# Mutating a minibinder against Helicobacter YedF

The target was YedF, a sulfurtransferase-like selenium metabolism protein from Helicobacter.

Target sequence: MEKILLLKSDGIGESGELGRKLMLNFLGTLLTMESIPKEMYLLNRAVLLATIDIEGIEVLKRLEEKGVKIYSCQTCLGYFKVLEKLQVGSVGNMQDTASALLGSNYSVIAI

Starting binder sequence: GIEGLTKAEARRRMAELEPIIDALFDEVARLEKEGRFEDKILREIMAINNKLNPLMQLYVRLMRRANQ

This is the structural model for those sequences.
Amino acid sequence: MEKILLLKSDGIGESGELGRKLMLNFLGTLLTMESIPKEMYLLNRAVLLATIDIEGIEVLKRLEEKGVKIYSCQTCLGYFKVLEKLQVGSVGNMQDTASALLGSNYSVIAI
Amino acid sequence: GIEGLTKAEARRRMAELEPIIDALFDEVARLEKEGRFEDKILREIMAINNKLNPLMQLYVRLMRRANQ
Repeated sequence: MEKILLLKSDGIGESGELGRKLMLNFLGTLLTMESIPKEMYLLNRAVLLATIDIEGIEVLKRLEEKGVKIYSCQTCLGYFKVLEKLQVGSVGNMQDTASALLGSNYSVIAI
Repeated sequence: GIEGLTKAEARRRMAELEPIIDALFDEVARLEKEGRFEDKILREIMAINNKLNPLMQLYVRLMRRANQ
């Protein structure tokens, strides 16, 4: 079963220094693995990893190069006013996100 | 296509899209205050979000062309 990775924020657990370090370490660890998610959905503060977080942008670009399709929430990009800074992935929407998460074809990993 | 635009043309197209995208987000915000889970209002918000998505995707493609 193919896997979807849902990022709920810019950090694992709570946002902040440790949460962000854990997120970046996790995403970097994925680069070393043979089994990586087919798609990633960035919600809320997670869109900052694709727009303004220099290390987030770097690791996400490498995941994209490995074939991961990365979608940033359109409402979130508008809310944070970072649309013009979206350097990796494409703009997602909530209907497609909900359909992917509710579909029976994927295993969803939310962090 | 976008790849055939000069950087200046891409920036002009971005500037044209910005007020349109902003206005659509403002309209969603106004509808949310009226009763976001009412069936009629929910459908209107969904329709606006469906218009927003391709415009925002086009904007990102133009931005990347302008920054090449």

Every binding outcome here is a prediction drawn from a computed structure, with neither one measured.

1. Carrying I to T at position 21 and N to Y at position 49, the binder was predicted to bind far more weakly than the starting design, which served as the reference. Binder I21, in the first helix, had grazed target L83, while N49, in the second, had hydrogen-bonded to target Q74 through its backbone. The variant could not be placed reliably on the target. A bulky tyrosine may have crowded Q74, or threonine may have loosened the binder's own packing.

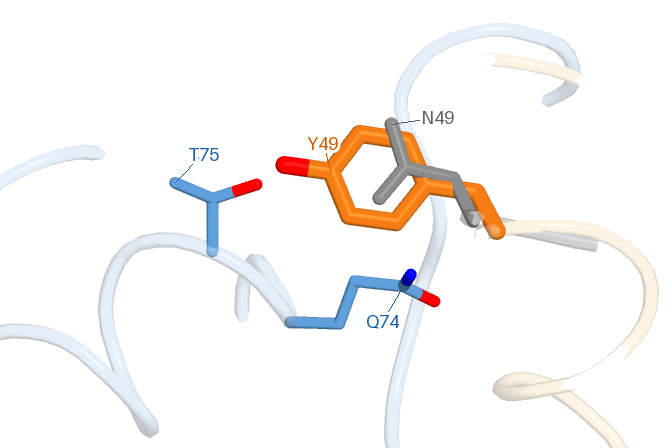
N to Y at position 49 near target Q74 and T75, overlaid on the reference pose, with the old side chain gray, the new one orange and target residues blue. Only one of the repeated predictions is pictured each time, with dashes for its possible hydrogen bonds; the text follows the consensus of the predictions, so the two can differ.

2. Benchmarked against the reference, the variant with M to Q at position 46 and N to D at position 49 ranked higher for predicted binding. Binder Q46 packed against target Q95, which methionine had only brushed, and D49 kept the backbone hydrogen bond to target Q74. Elsewhere, binder F25 gained contact with target T75, and binder N53 lost its bond to the backbone of target G92. A polar amide may have suited Q95 better, though either mutation could have supplied the gain. Both were carried forward.

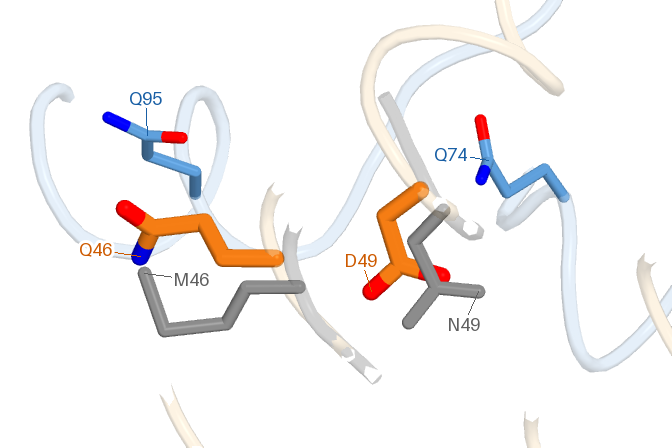
M to Q at position 46 and N to D at position 49, with target Q74 and Q95.

3. According to the structural model, L to K at position 52 with Y to I at position 59 sharply decreased binding. Binder Y59 had rested against target L83 and E84, and L52 had lightly touched target Q74. No dependable pose emerged. Isoleucine may have lacked the ring's reach, or a charged lysine may have fitted poorly where leucine had been, and the pair was dropped.

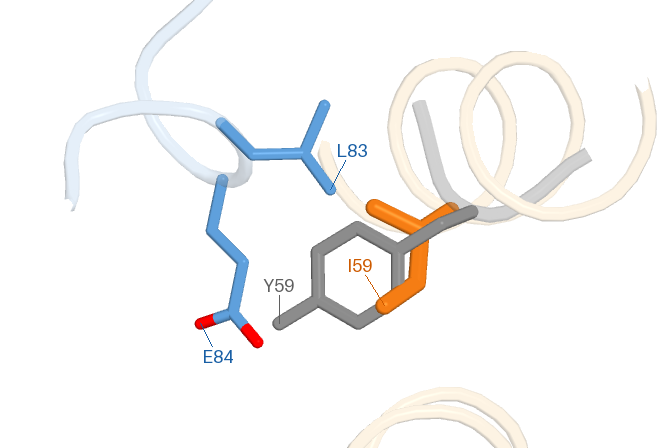
Y to I at position 59, with target L83 and E84.

4. Following F to H at position 25 and Q to F at position 57, the complex showed severely impaired predicted binding. Binder F25 had covered target T75 and G78, while Q57 had packed against target V91 and hydrogen-bonded to its backbone. The new contacts were uncertain, but histidine is more polar than phenylalanine, and a phenylalanine side chain cannot make glutamine's hydrogen bond. Neither mutation was kept.

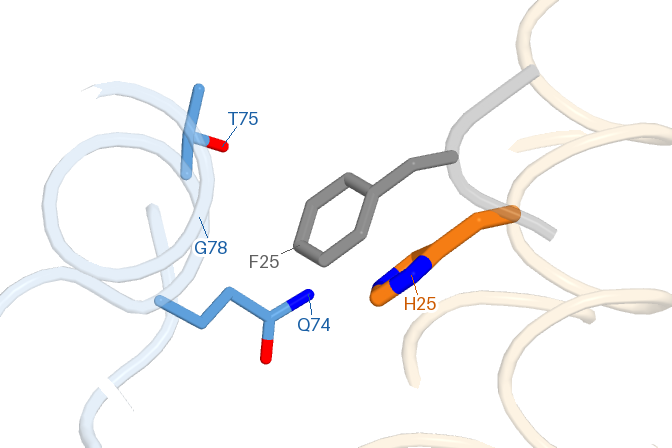
F to H at position 25, with target Q74, T75 and G78.

5. The prediction for F to Y at position 37 with Q to N at position 57 was a better binder. Position 37, in the binder's loop, made no lasting target contact with either residue. N57 preserved both the packing against target V91 and the bond to its backbone. A shorter amide might do the same job with less flexibility to lose, but the contacts did not explain the gain. This variant became the reference.

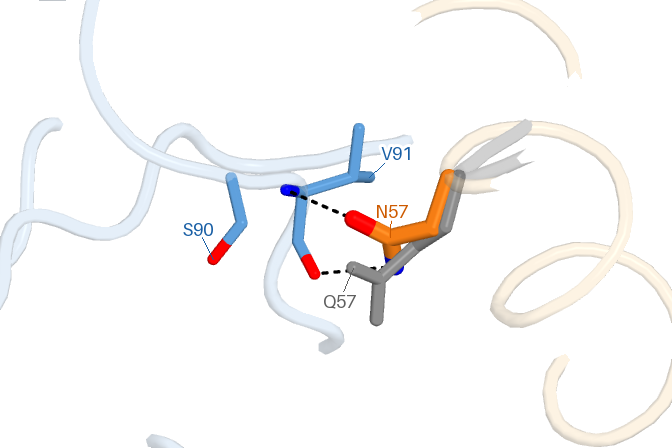
Q to N at position 57, with target S90 and V91.

6. L to R at position 52 and Y to I at position 59 were expected to leave the binder holding the target far less tightly. Binder R52 only skimmed target Q74, as leucine had, while I59 kept contact with target E84 but lost L83. Binder F25 also came away from target G78. Contacts appeared elsewhere: a salt bridge from binder R11 to target E84, a bond from binder N53 to the target G92 backbone, and packing of binder R64 against target Q87. These apparently could not offset the lost nonpolar packing, and the reference stood.

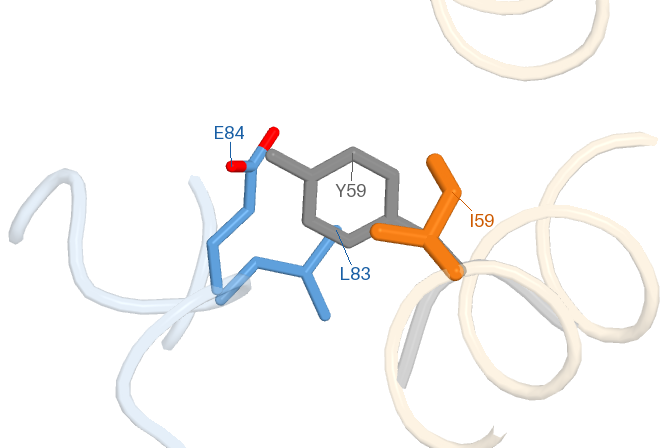
Y to I at position 59, beside target L83 and E84.

7. Carrying M to L at position 56 and Y to K at position 59, the binder formed a far weaker modeled interaction than the reference. Binder M56 had nestled among target Q74, L83 and V91, with Y59 also covering L83. The variant had no trustworthy pose and was set aside. Branched leucine may not have fitted where flexible methionine did, and lysine, despite the nearby negative charge of target E84, may have been a poor substitute for a ring.

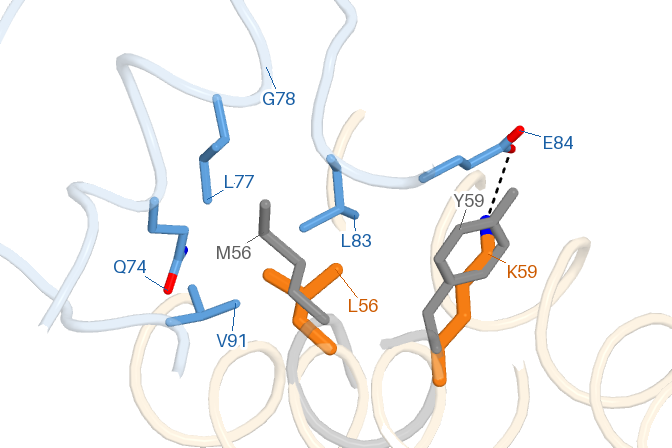
M to L at position 56 and Y to K at position 59, with target residues including Q74, L83, E84 and V91.

8. Set against the reference, the variant with F to I at position 25 and L to R at position 52 ranked far lower for predicted binding. Binder F25 had lain over target G78, and L52 at the fringe of target Q74. Glycine leaves an open patch on a helix that a broad ring can cover, perhaps better than isoleucine can. With the new pose unresolved, the arginine was an equally plausible cause, and both were discarded.

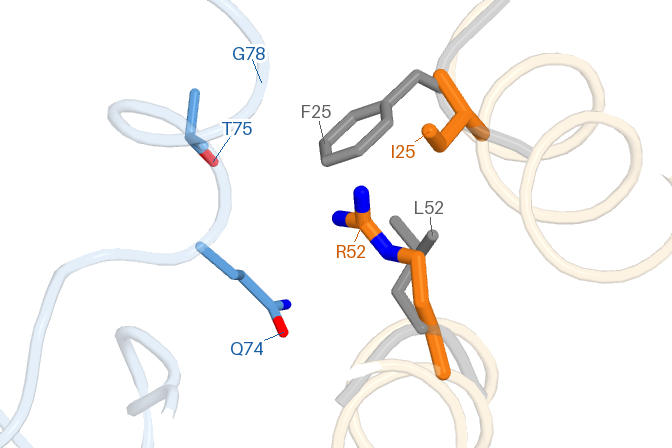
F to I at position 25 and L to R at position 52, with target Q74, T75 and G78.

9. In the structural model, N to H at position 50 with M to R at position 56 greatly decreased binding. Binder N50 had only grazed target N93 and Q95, whereas M56 had packed against target Q74, L83 and V91. Forcing a charge against that largely hydrophobic patch seemed the likelier problem, though there was no reliable pose to confirm it and histidine was not tested alone. The reference was retained.

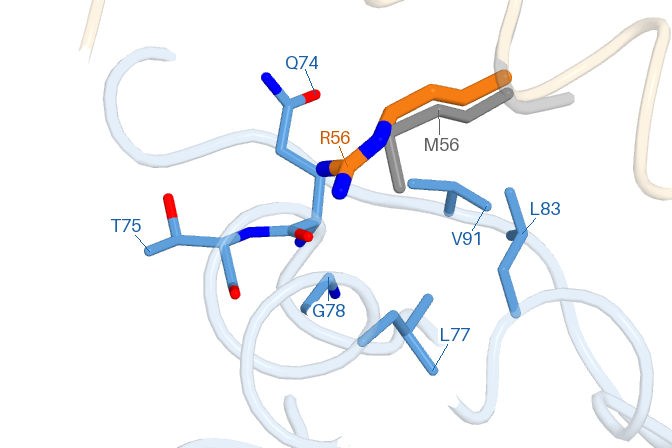
M to R at position 56, overlaid on the reference pose, with target residues including Q74, L83 and V91.

10. Following K to E at position 40 and I to F at position 41, predicted binding was essentially unchanged. Both positions sat early in the binder's second helix and had no steady contact with the target before or after. That probably explained why a charge reversal and a larger side chain mattered so little together. They were not carried forward.

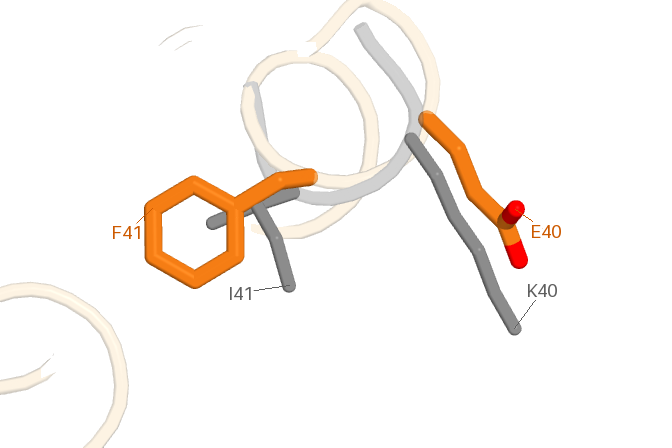
K to E at position 40 and I to F at position 41, with no target residue close enough to draw.

11. For N to I at position 53 with V to M at position 60, the computed verdict was a much worse binder. Binder N53 had hydrogen-bonded to target Q74 and the V91 backbone while resting against N93. Binder V60 had sat against target L83 and L86. The variant found no convincing placement and was dropped. An isoleucine side chain cannot replace those polar bonds, and the longer methionine might also have crowded the leucines.

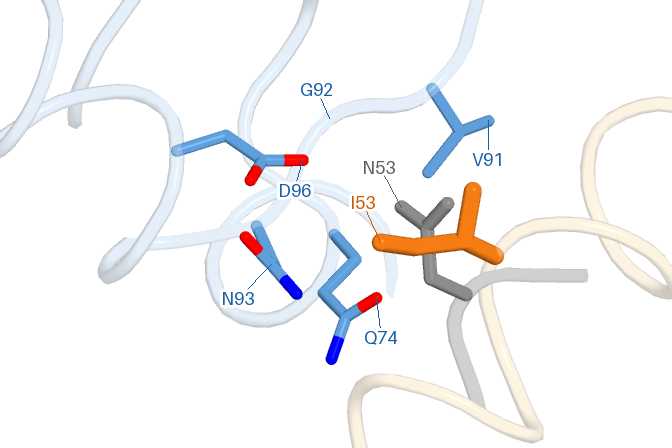
N to I at position 53, with target Q74, V91, G92, N93 and D96.

12. L to K at position 31 and V to I at position 60 were expected to leave the binder attached about as tightly as before. Position 31, in the binder's first helix, had no regular target partner in either form. Binder I60 kept valine's contacts with target L83 and L86 and also reached V91. The patch seemed to accept a slightly larger branched side chain without obvious benefit, and the reference stayed.

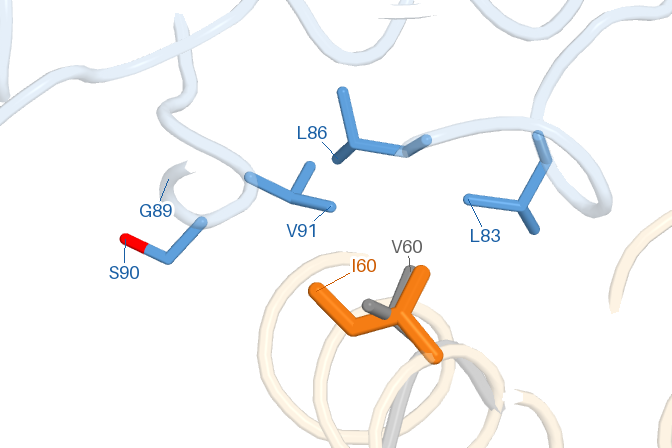
V to I at position 60, with target residues including L83, L86 and V91.

13. Carrying A to K at position 47, the binder roughly matched the reference in predicted binding. Neither alanine nor lysine at this second-helix position made a persistent target contact. Both are comfortable in helices, which may be why the swap was tolerated. The reference remained as it was.

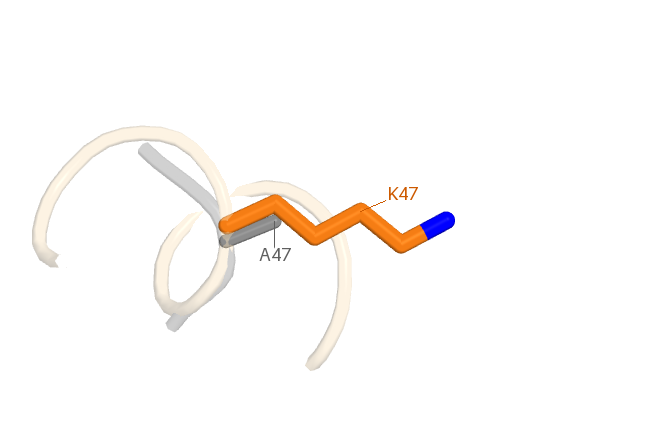
A to K at position 47, with no target residue near enough to show.

14. Benchmarked against the reference, the variant with P to I at position 54 ranked higher for predicted binding. Neither residue steadily touched the target, so direct contacts offered no explanation. However, proline lacks the backbone hydrogen that helical bonding needs, and this one lay in the second helix between binder N53 and M56. Replacing it may have steadied the stretch that presented those residues. The mutation was kept.

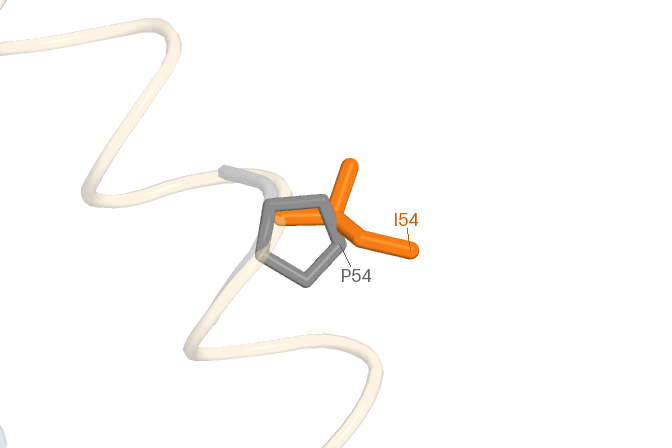
P to I at position 54, with no target residue within drawing range.

15. According to the model, F to T at position 25 with R to H at position 64 decreased binding by a wide margin. Binder T25 lost the ring's packing against target T75 and G78. Binder H64 still hydrogen-bonded to the backbone of target L86, but no longer to that of G89. Both replacements seemed too short to do the original jobs, and neither was adopted.

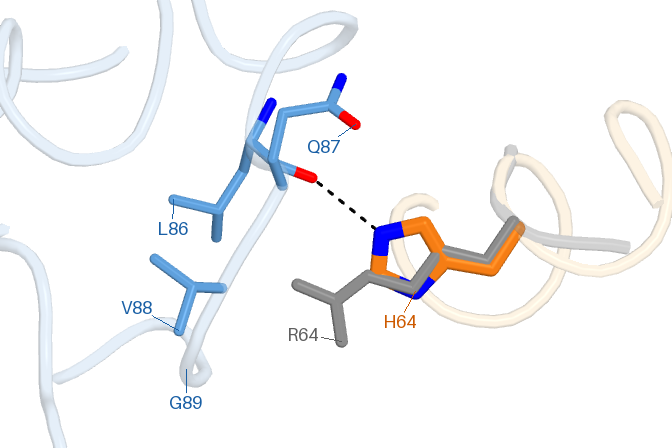
R to H at position 64, with target L86, Q87, V88 and G89.

16. Following D to P at position 49 and N to G at position 53, the complex showed greatly impaired modeled binding. Binder D49 had bonded to target Q74 through its backbone, and N53 had engaged target Q74, V91 and N93. The new arrangement could not be determined with confidence. Glycine removed the amide side chain, and both proline and glycine tend to destabilize helices, so shape and chemistry may have suffered together. The pair was rejected.

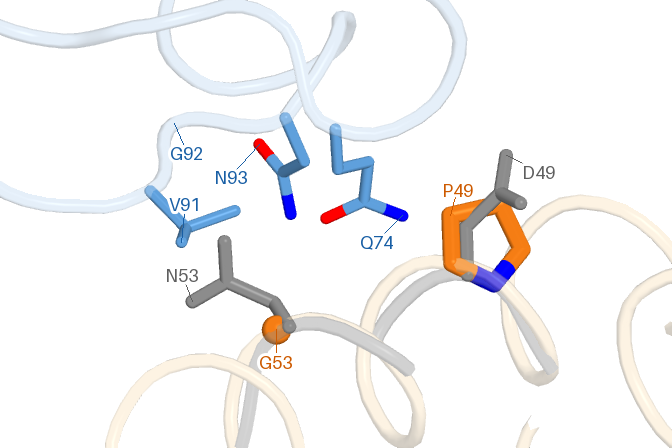
D to P at position 49 and N to G at position 53, overlaid on the reference pose, with target Q74, V91, G92 and N93.

17. For E to S at position 38 with A to K at position 47, the prediction was a better binder. Neither loop position 38 nor helix position 47 held a steady target contact before or after, leaving the gain unexplained at the interface. Since K47 alone had been neutral on an earlier reference, S38 or the combination may have mattered, perhaps through loop shape or a more positive overall charge. Both entered the reference.

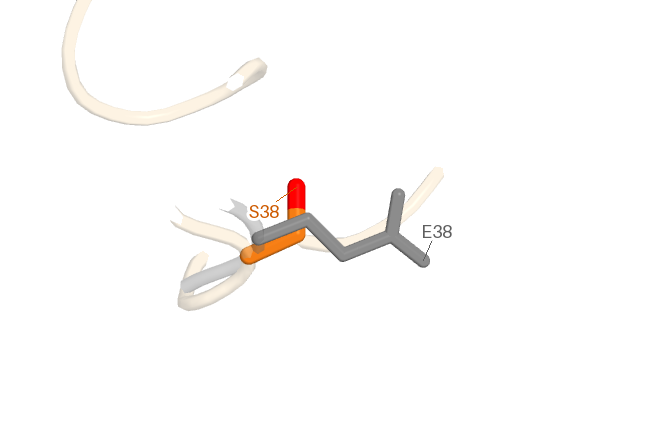
E to S at position 38, with no target residue close enough to appear.

18. R to K at position 64 was predicted to leave the binder gripping the target less tightly. Arginine had hydrogen-bonded to the backbone of target L86 and G89, whereas lysine merely brushed G89. A bond from binder N50 to target N93 also disappeared. With charge conserved, the result suggested that this target loop favored arginine's reach and its fan of hydrogen-bond donors. R64 stayed.

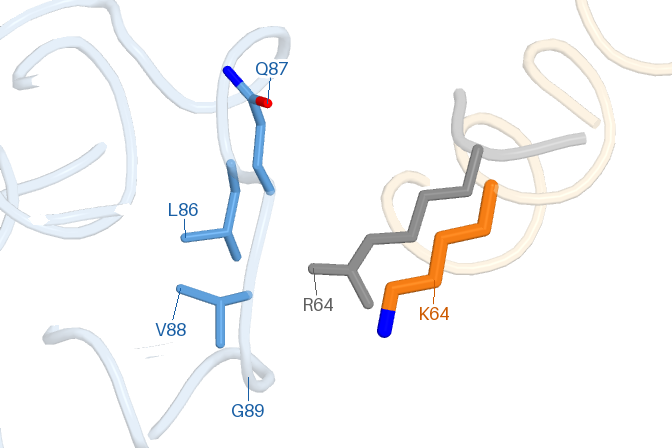
R to K at position 64, with target L86, Q87, V88 and G89.

19. Carrying M to R at position 63, the binder formed a weaker predicted interaction than the reference. Binder R63 still packed against target E84 and added a hydrogen bond to its backbone. However, binder R64 lost its bond to target L86, and binder N50 lost its bond to target N93. The new contact apparently cost more than it contributed, so methionine was retained.

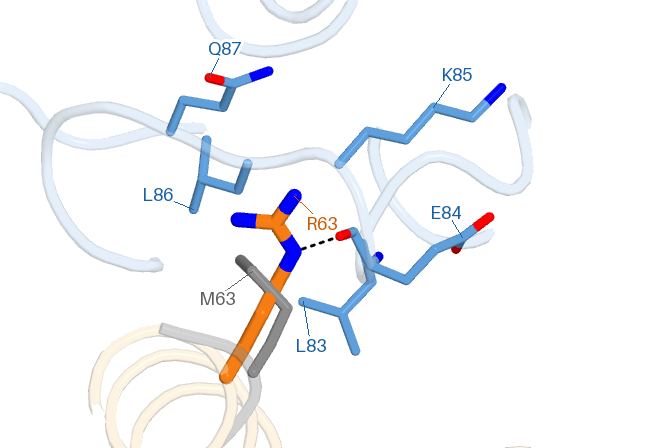
M to R at position 63, with target L83, E84, K85, L86 and Q87.

The best design overall was variant 17, which ranked far above the start in predicted binding. It carried Y37, S38, Q46, K47, D49, I54 and N57, and its interface was modeled with confidence.

Final binder sequence: GIEGLTKAEARRRMAELEPIIDALFDEVARLEKEGRYSDKILREIQKIDNKLNILMNLYVRLMRRANQ

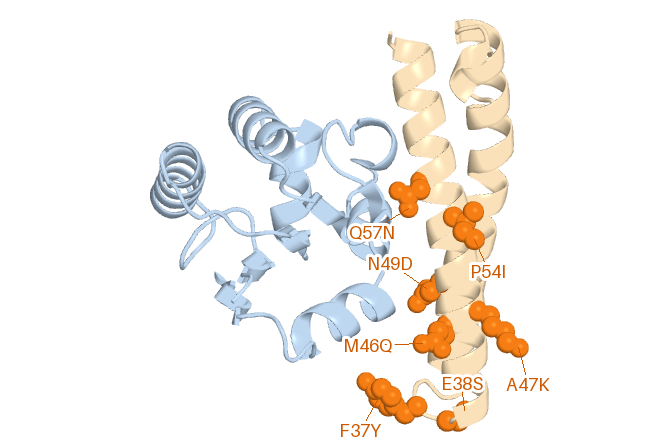
The whole final complex, with the target pale blue, the binder pale orange and side chains that differ from the start shown as orange spheres.

The predictions favored a binder that covered the target's helical surface and neighboring hydrophobic patch with rings and nonpolar side chains. That meant phenylalanine at binder position 25 over target T75 and G78, methionine at 56 against Q74, L83 and V91, tyrosine at 59 against L83 and E84, valine or isoleucine at 60 by L86, and methionine at 63 beside E84.

Around that packing, they favored hydrogen bonds, often to the target's backbone: asparagine at binder position 53 for target Q74 and V91, an amide at 57 for V91, and arginine at 64 for L86 and G89. Binder Q46, D49 and N50 completed the edge against target Q95, Q74 and N93, respectively. Off the interface, isoleucine was preferred to proline at 54.

The clearest things to avoid were lysine at 64 and arginine at 63, each of which lowered predicted binding alone. With less certainty about individual causes, since these mutations came in pairs, the predictions also disfavored replacing F25, N53, M56 or Y59, putting a positive charge at 52, and introducing proline or glycine into the binding face of the second helix.